User: The target is an ArsC family protein from Bacillaceae.

Target sequence: MIQLYTFSSCTSCRKARDILNEHQIPFKEKNMSIDPLTREELLHILTYTTNGTSEITSKRSQDVKNLSVELDDLSLNEWIELAVQHPGILRRPLLVADEQLIVGFNKEEYAGFVKKYKLRHEKEDLTPVACS

Starting minibinder sequence: MKEEELSRLIEEYVEKLKGAESEEELERLAEEFVEKAKNIGVSIREARRRLFKRKDFLSKFDPKIDELAEKFLIYVIELNMKLKKEEEANQ

Backbone model:
């Protein structure tokens, strides 16, 4: 299952959604600003990261500045508790697929994901189309 | 070979987690897990993702494994973050 985590009023989230819909890729969407992530969801996302929490923290956001908390000093459990209570510290969108995490919106990364998805899910990829 | 070794590592630690009785034991097991993954030549990220998938499957039959594995994975991720910071500091 492909999961897209978004925020309200998020241009990058709209772009991500539009690309997936354009290519008819099925996904579930969760709006983190309305329905905060659980500890299990955050842990699941973190299992995809190479560098941990820094990959999915939006350090320049106003929400981070408003907290007046040094995020780099937090234990992982403390960071998770903060992200549950203040989803605004998370980068968005977050695309979680079986083997991949894409953080934020990058057109080339999304194009690459779409290509890989179609190769894996086109069970009849020998359809001969002689013309465009 | 790496896939077979990784599968054995995952099953080994699932069994060790079932027997863990303290947070201190989970932390020790996480250190061992990370070291064994390195010795196999598998990234810590791949090893912990495989463990997460395995625990997610097993939790349908034994809910206690879910809590223990989550605490364990938190230690594994935290240890990996610490190791990354140490690598950066060695420049």
């Amino acid at each position: 299952m492909i999961q897209l985590y978004t925020f309200s009023s998020c241009t990058s989230c709209r772009k991500a959604r539009d690309i997936l819909n354009e290519h008819q890729i099925p996904f579930k969407e969760k709006n983190m600003s309305i329905d905060p992530l659980t500890r299990e969801e955050l842990l699941h996302i973190l299992t995809y990261t190479t560098n941990g929490t820094s990959e999915i923290t939006s350090k320049r956001s106003q929400d981070v500045k408003n907290l007046s908390v040094e995020l780099d000093d937090l234990s992982l459990n403390e960071w998770i508790e903060l992200a549950v209570q203040h989803p605004g510290i998370l980068r968005r969108p977050l695309l979680v697929a079986d083997e991949q995490l894409i953080v934020g919106f990058n057109k080339e990364e999304y194009a690459g994901f779409v290509k890989k998805y179609k190769l894996r899910h086109e069970k009849e990829d020998l359809t001969p189309v002689a013309c465009s | 070979m790496k896939e077979e070794e990784l599968s054995r590592l995952i099953e080994e630690y699932v069994e060790k987690l079932k027997g863990a009785e303290s947070e201190e034991e989970l932390e020790r097991l996480a250190e061992e897990f990370v070291e064994k993954a390195k010795n196999i030549g598998v990234s810590i990220r791949e090893a912990r993702r495989r463990l997460f998938k395995r625990k997610d499957f097993l939790s349908k039959f034994d809910p206690k494994i879910d809590e223990l594995a989550e605490k364990f994975l938190i230690y594994v991720i935290e240890l990996n973050m610490k190791l990354k910071k140490e690598e950066e500091a060695n420049q």

Model: Every structure and outcome here is a model prediction, not an experimental measurement.

User: Does the binder replacement R48Q improve complementarity with the target?

Model: Yes, predicted binding improves greatly, and this design becomes the incumbent. In the binder's third helix, R48 hydrogen-bonds to the backbone of target L46, T47 and T49. The shorter, neutral Q48 keeps only the bond to T47 and still rests against it. Meanwhile, binder L73 moves from target L43 to T47, binder I77 leaves target L46, and binder D66 no longer sits near the like charge of target E40. The gain may come from better seating of the helices, since it comes despite lost hydrogen bonds.

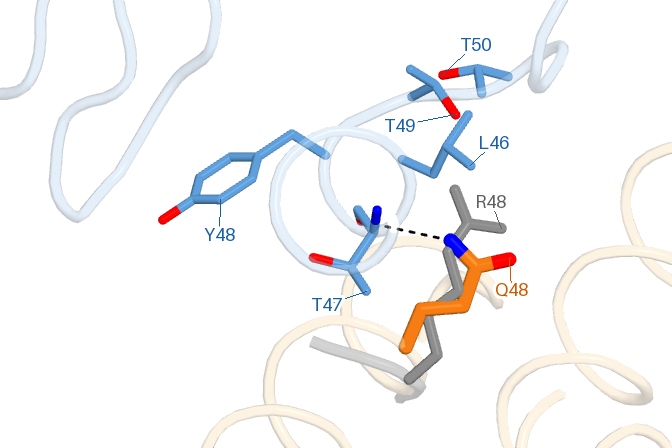
R48Q beside target L46, T47, Y48, T49 and T50, with the old side chain gray, the new one orange and the target's residues blue. Throughout, dashed lines are the polar contacts of just the one model drawn; a bond that most other predictions lack is treated as absent in the text.

User: What is the verdict on I74V with K84R?

Model: Neutral in the prediction, so the incumbent stays. Both lie in the binder's fourth helix. I74 touches target L43, L76 and N77, while the smaller V74 reaches only L76. R84 meets target T50 as K84 does, and binder E70 gains contact with target R39. These conservative replacements seem tolerated together.

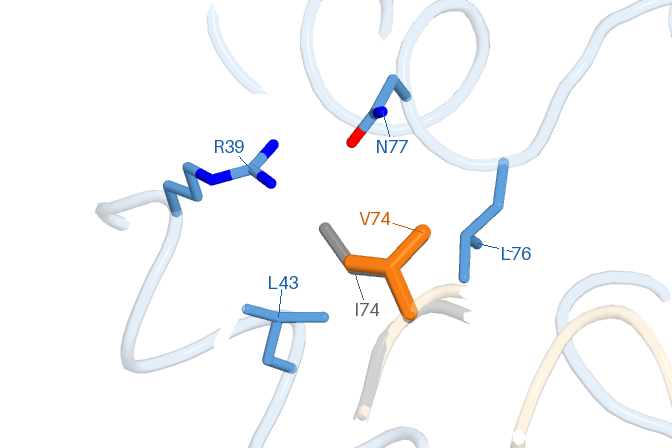
I74V with target R39, L43, L76 and N77.

User: Following F52H, I77F, E78H and M81L, how does the binder compare with the incumbent?

Model: It is predicted to bind far worse, with no reliable placement on the target. In the incumbent, F52 lies against target E40, H44 and T47, I77 and E78 meet target L76, and M81 covers target G52 and T53. Changing shape and polarity in both contacting helices may be too disruptive, but no single replacement can be blamed.

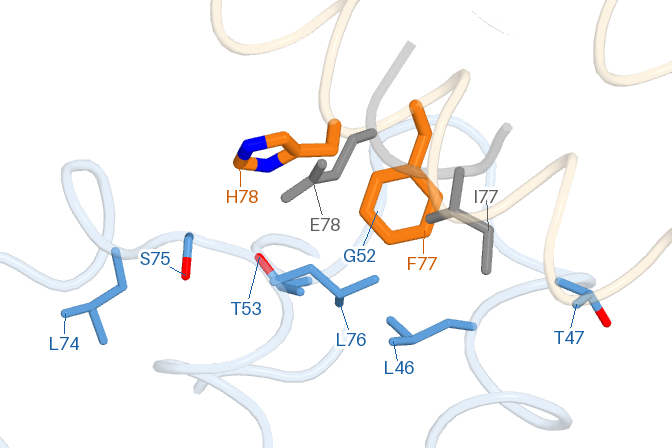
I77F and E78H near target L46, T47, G52, T53 and L76.

User: Do I74T, I77D, M81T and K84M give better affinity than the incumbent has?

Model: No, predicted affinity is far poorer, and the bound arrangement is uncertain. The original residues line the fourth helix, facing target L43, L76, N77, G52, T53 and T50. Much of that greasy face turns polar, and D77 puts a charge where isoleucine meets target L76, a plausible cost among several.

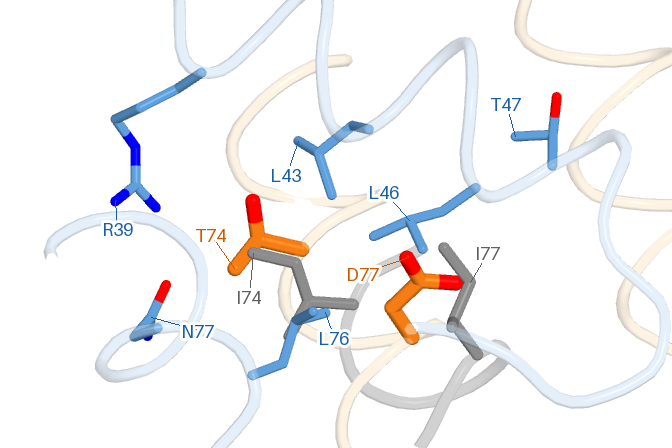
I74T and I77D near target L43, L46, T47, L76 and N77.

User: Do E27K and I74V improve binding?

Model: No, the predicted effect is roughly neutral, and neither is kept. Binder position 27, in the second helix, has no lasting target contact with either charge. V74 retains target L43 and L76 but loses N77, while binder E70 again reaches target R39. Isoleucine's extra methyl group appears dispensable.

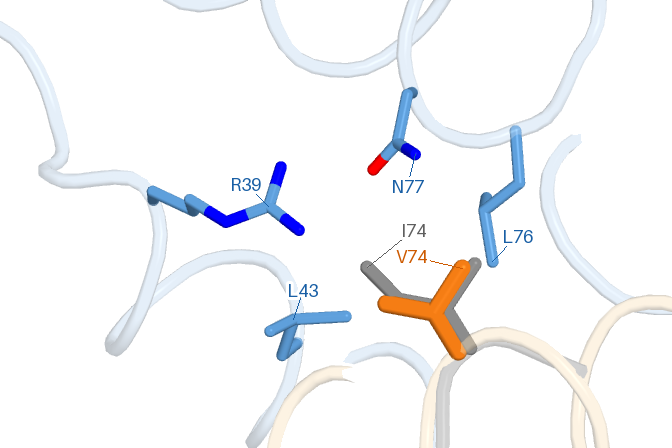
I74V beside target R39, L43, L76 and N77.

User: Do I74V and L79V improve complementarity at the interface?

Model: Yes, modelled binding plainly improves, and both enter the incumbent. V74 again holds target L43 and L76, while position 79, on the same helix, stays off the target. Binder I44 gains target T50, and Q48 adds a hydrogen bond to the backbone of target T49. Binder E70 escapes the like charge of target E40, although binder K55 loses its salt bridge to E40 and binder N80 its bond to the target T50 backbone. Since earlier designs with V74 are neutral, L79V may help indirectly through helix packing, but it is not tested alone.

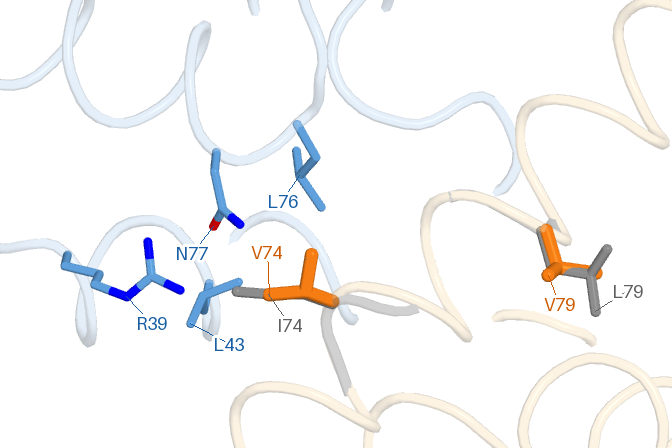
I74V and L79V, with target R39, L43, L76 and N77.

User: What is the verdict on F52L with I77L?

Model: Strongly detrimental in the prediction, which finds no dependable docking. Both positions stay hydrophobic, but leucine lacks the flat ring that F52 lays against target E40, H44 and T47, and it branches differently from I77 beside target L76. Shape probably matters at one or both sites.

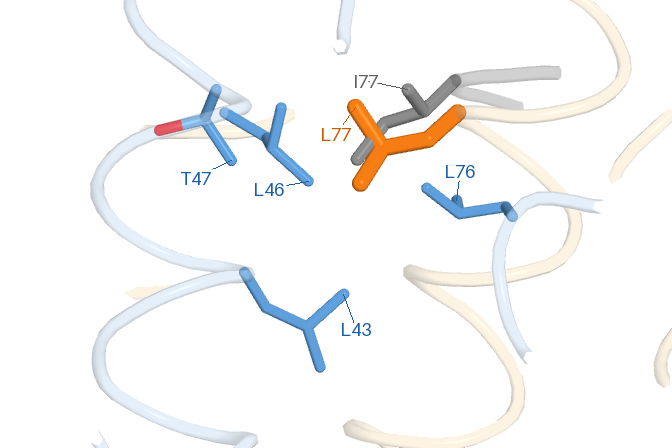
I77L near target L43, L46, T47 and L76.

User: Following I77Y, how does the binder compare with the incumbent?

Model: It is expected to bind far worse. Y77 keeps isoleucine's contact with target L76, adds G52 and hydrogen-bonds to the T53 backbone. Yet the third helix rearranges: despite some new contacts, binder I44 loses target T50, R45 loses target Y48, and Q48 loses its bond to target T47. The bulky ring probably disturbs the fit of the neighboring helix.

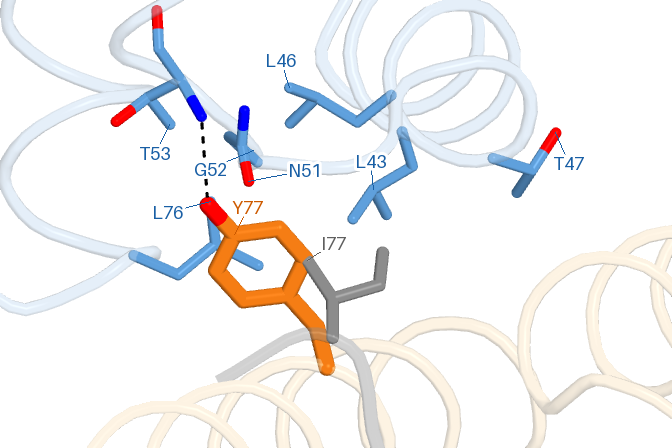
I77Y among target L43, L46, T47, N51, G52, T53 and L76.

User: Do I44V and F52L give better affinity than the incumbent has?

Model: No, computed affinity is far poorer. Both shrink side chains on the third helix. V44 no longer reaches target T50, and L52 keeps target H44 but gives up E40 and T47. Lost surface coverage is a likely cause. F52L now appears in two much weaker designs, though always with another replacement.

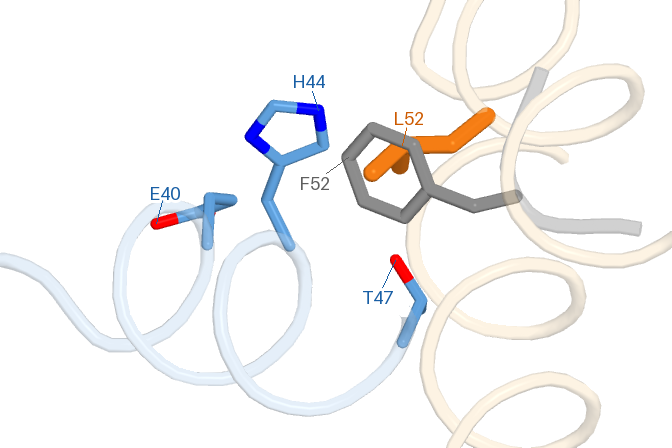
F52L with target E40, H44 and T47.

User: Do R45L and E78H improve binding?

Model: No, they make predicted binding much worse. L45 keeps arginine's contacts with target Y48 and T49 and adds T50, which binder I44 loses. E78 rests against target L76 and hydrogen-bonds to its backbone, whereas H78 only grazes it. Losing that bond may matter, but so may losing the arginine.

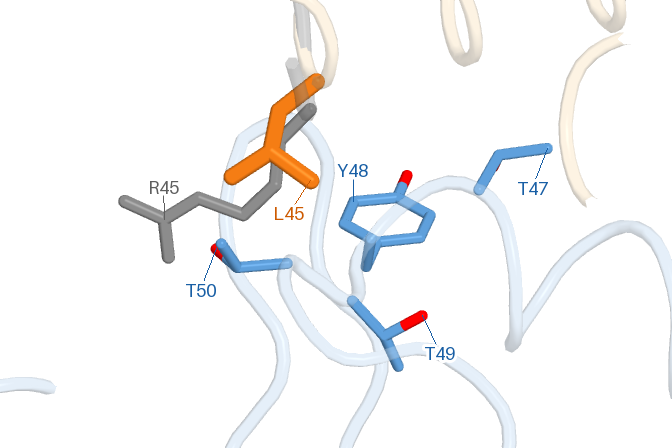
R45L beside target T47, Y48, T49 and T50.

User: Do M1S, D56E, I65L and L68K improve complementarity?

Model: Yes, predicted binding is plainly better, and all four join the incumbent. Position 1, at the binder's start, and positions 65 and 68, in its fourth helix, have no persistent target contact before or after. E56 remains near the like charge of target E40, as D56 is. The contacts do not explain this gain.

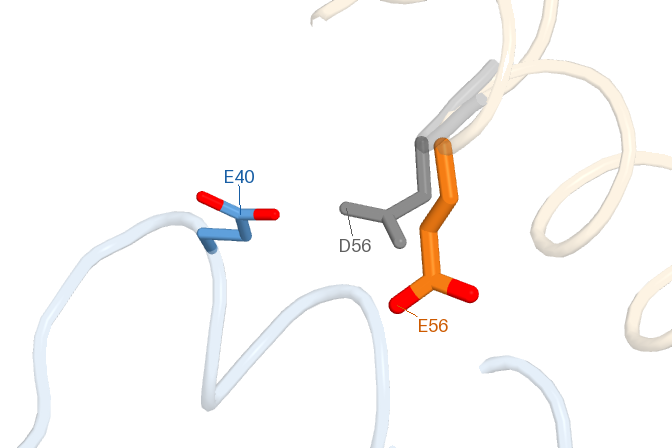
D56E near target E40.

User: What is the verdict on E78Y?

Model: Detrimental, with a plain drop in predicted binding. Tyrosine only brushes target L76, giving up glutamate's close contact and backbone hydrogen bond. As this replacement comes alone, it shows that the predictions prefer E78, probably because its flexible side chain fits where a rigid ring cannot.

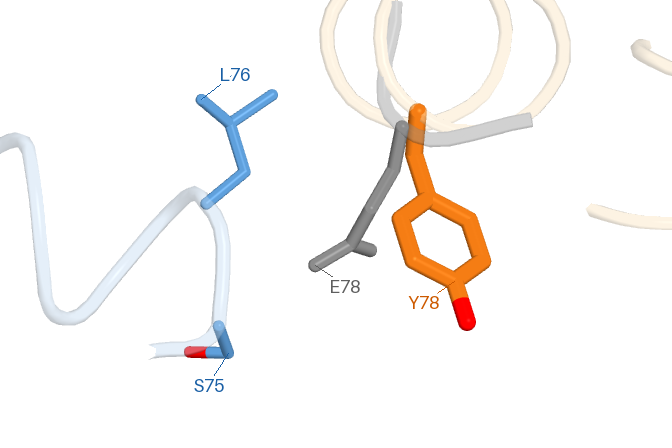
E78Y beside target S75 and L76.

User: Following Q48N, R49K, E70D and V74Q, how does the binder compare with the incumbent?

Model: It binds far worse in the prediction. N48 still touches target T47 but loses glutamine's backbone bonds to T47 and T49. K49 preserves contact with target T47 and Y48. D70 keeps the salt bridge to target R39 but loses L43. Q74 also leaves L43, while keeping L76, touching N77 and hydrogen-bonding to R39. Shorter reach and the uncovering of hydrophobic L43 could both contribute.

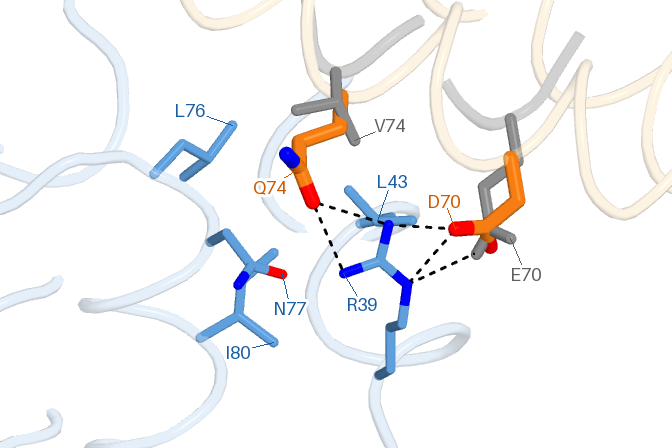
V74Q and E70D with target R39, L43, L76, N77 and I80.

User: Do R49K and E78P give better affinity than the incumbent has?

Model: No, expected affinity is far poorer, and the binder shifts on the target. K49 meets target T47 and Y48 as R49 does, but P78 loses target L76, and binder M81 loses target T53. Proline interrupts a helix's backbone hydrogen bonding, making it the likelier cause, though it is not isolated.

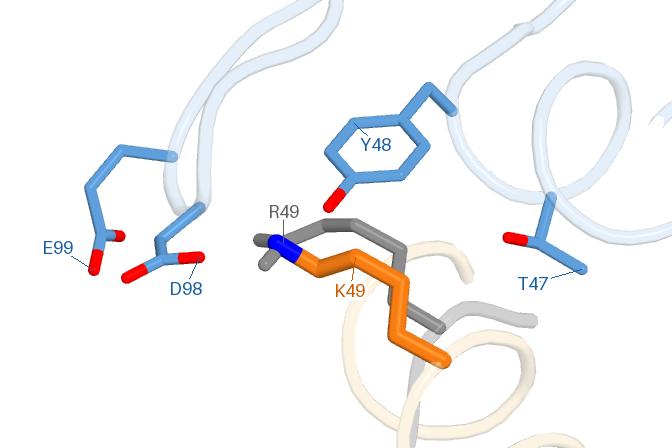
R49K near target T47, Y48, D98 and E99.

User: Do R45Q, R49T, F52W and M81N improve binding?

Model: No, modelled binding is much worse. Q45 adds target T50 and a bond to the Y48 backbone, T49 on the binder retains target T47 and Y48, and W52 extends to target L43. However, N81 only skims target N51 and G52, where methionine covers G52 and T53, and binder I44 loses T50. The new contacts apparently do not offset those losses or the removal of both arginines.

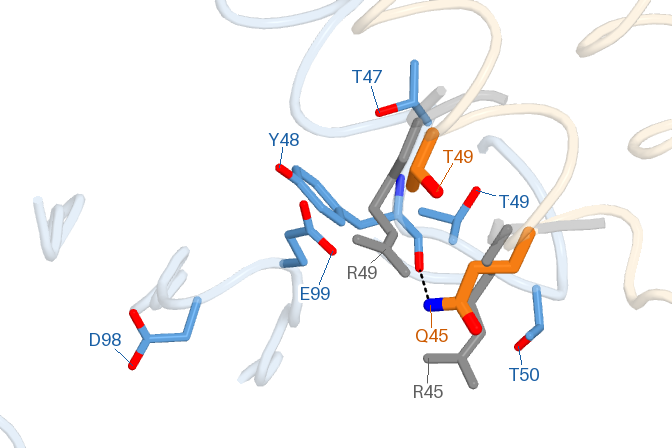
R45Q and R49T near target T47, Y48, T49, T50, D98 and E99.

User: Do E78P and M81K improve complementarity?

Model: No, predicted binding worsens greatly, and the binder slides. P78 leaves target L76 for N51 and G52, while K81 leaves G52 and T53 and hardly reaches target D72. Binder R45 gains a hydrogen bond to target T50 and K55 a salt bridge to target E40, but a distorted fourth helix and a charge replacing methionine may outweigh them.

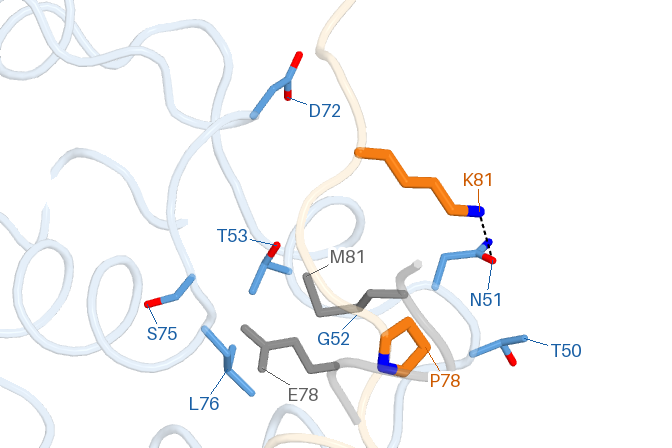
E78P and M81K with target T50, N51, G52, T53, D72, S75 and L76.

User: What is the verdict on I44Y, Q48E, R49E and M81E?

Model: Strongly detrimental in the prediction, with the binder docked differently. Y44, E48 and E49 all lose their hold on the target stretch from T47 to T50, and E81 meets target N51 instead of G52 and T53. Glutamate cannot donate glutamine's side-chain hydrogen bonds, and the added negative charge may clash with nearby target D98 and E99.

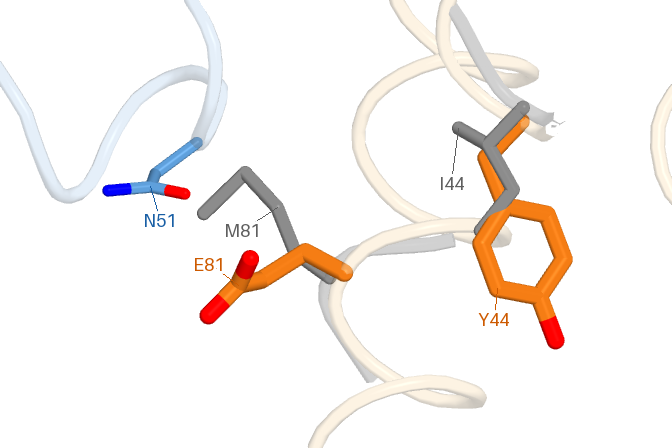
M81E and I44Y with target N51, the old binder laid onto the new pose.

User: Which design is best overall?

Model: The incumbent carrying M1S, R48Q, D56E, I65L, L68K, I74V and L79V. It is predicted to bind far better than the start, with a confidently modelled interface.

Final sequence: SKEEELSRLIEEYVEKLKGAESEEELERLAEEFVEKAKNIGVSIREAQRRLFKRKEFLSKFDPKLDEKAEKFLVYVIEVNMKLKKEEEANQ

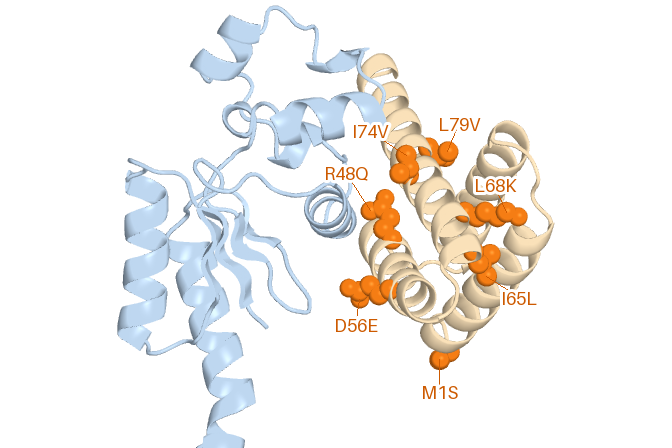
The whole final complex, with the target pale blue, the binder pale orange and the side chains that differ from the start as orange spheres.

User: What does this target want from a binder?

Model: The predictions favor two closely fitted helices. On the binder's third helix, they favor neutral Q48 bonding to the backbone of target T47 and T49, flanked by I44, R45 and R49 along target T47 to T50, with the F52 ring against target H44 and T47.

On the fourth, they favor compact hydrophobic residues, valine or isoleucine at 74 and isoleucine at 77, against target L43 and L76. E78 bonds to the target L76 backbone, M81 covers target G52 and T53, and E70 pairs with target R39. Position 84 appears to accept lysine or arginine.

The evidence is firmest for glutamine at 48 and against tyrosine at 77 or 78, since these replacements come alone. Combined replacements also argue against proline at 78, polar or charged residues at 77 and 81, other side chains at 52, and acids at 48 and 49. Extra contacts do not ensure better predicted binding, and replacements away from the interface may help.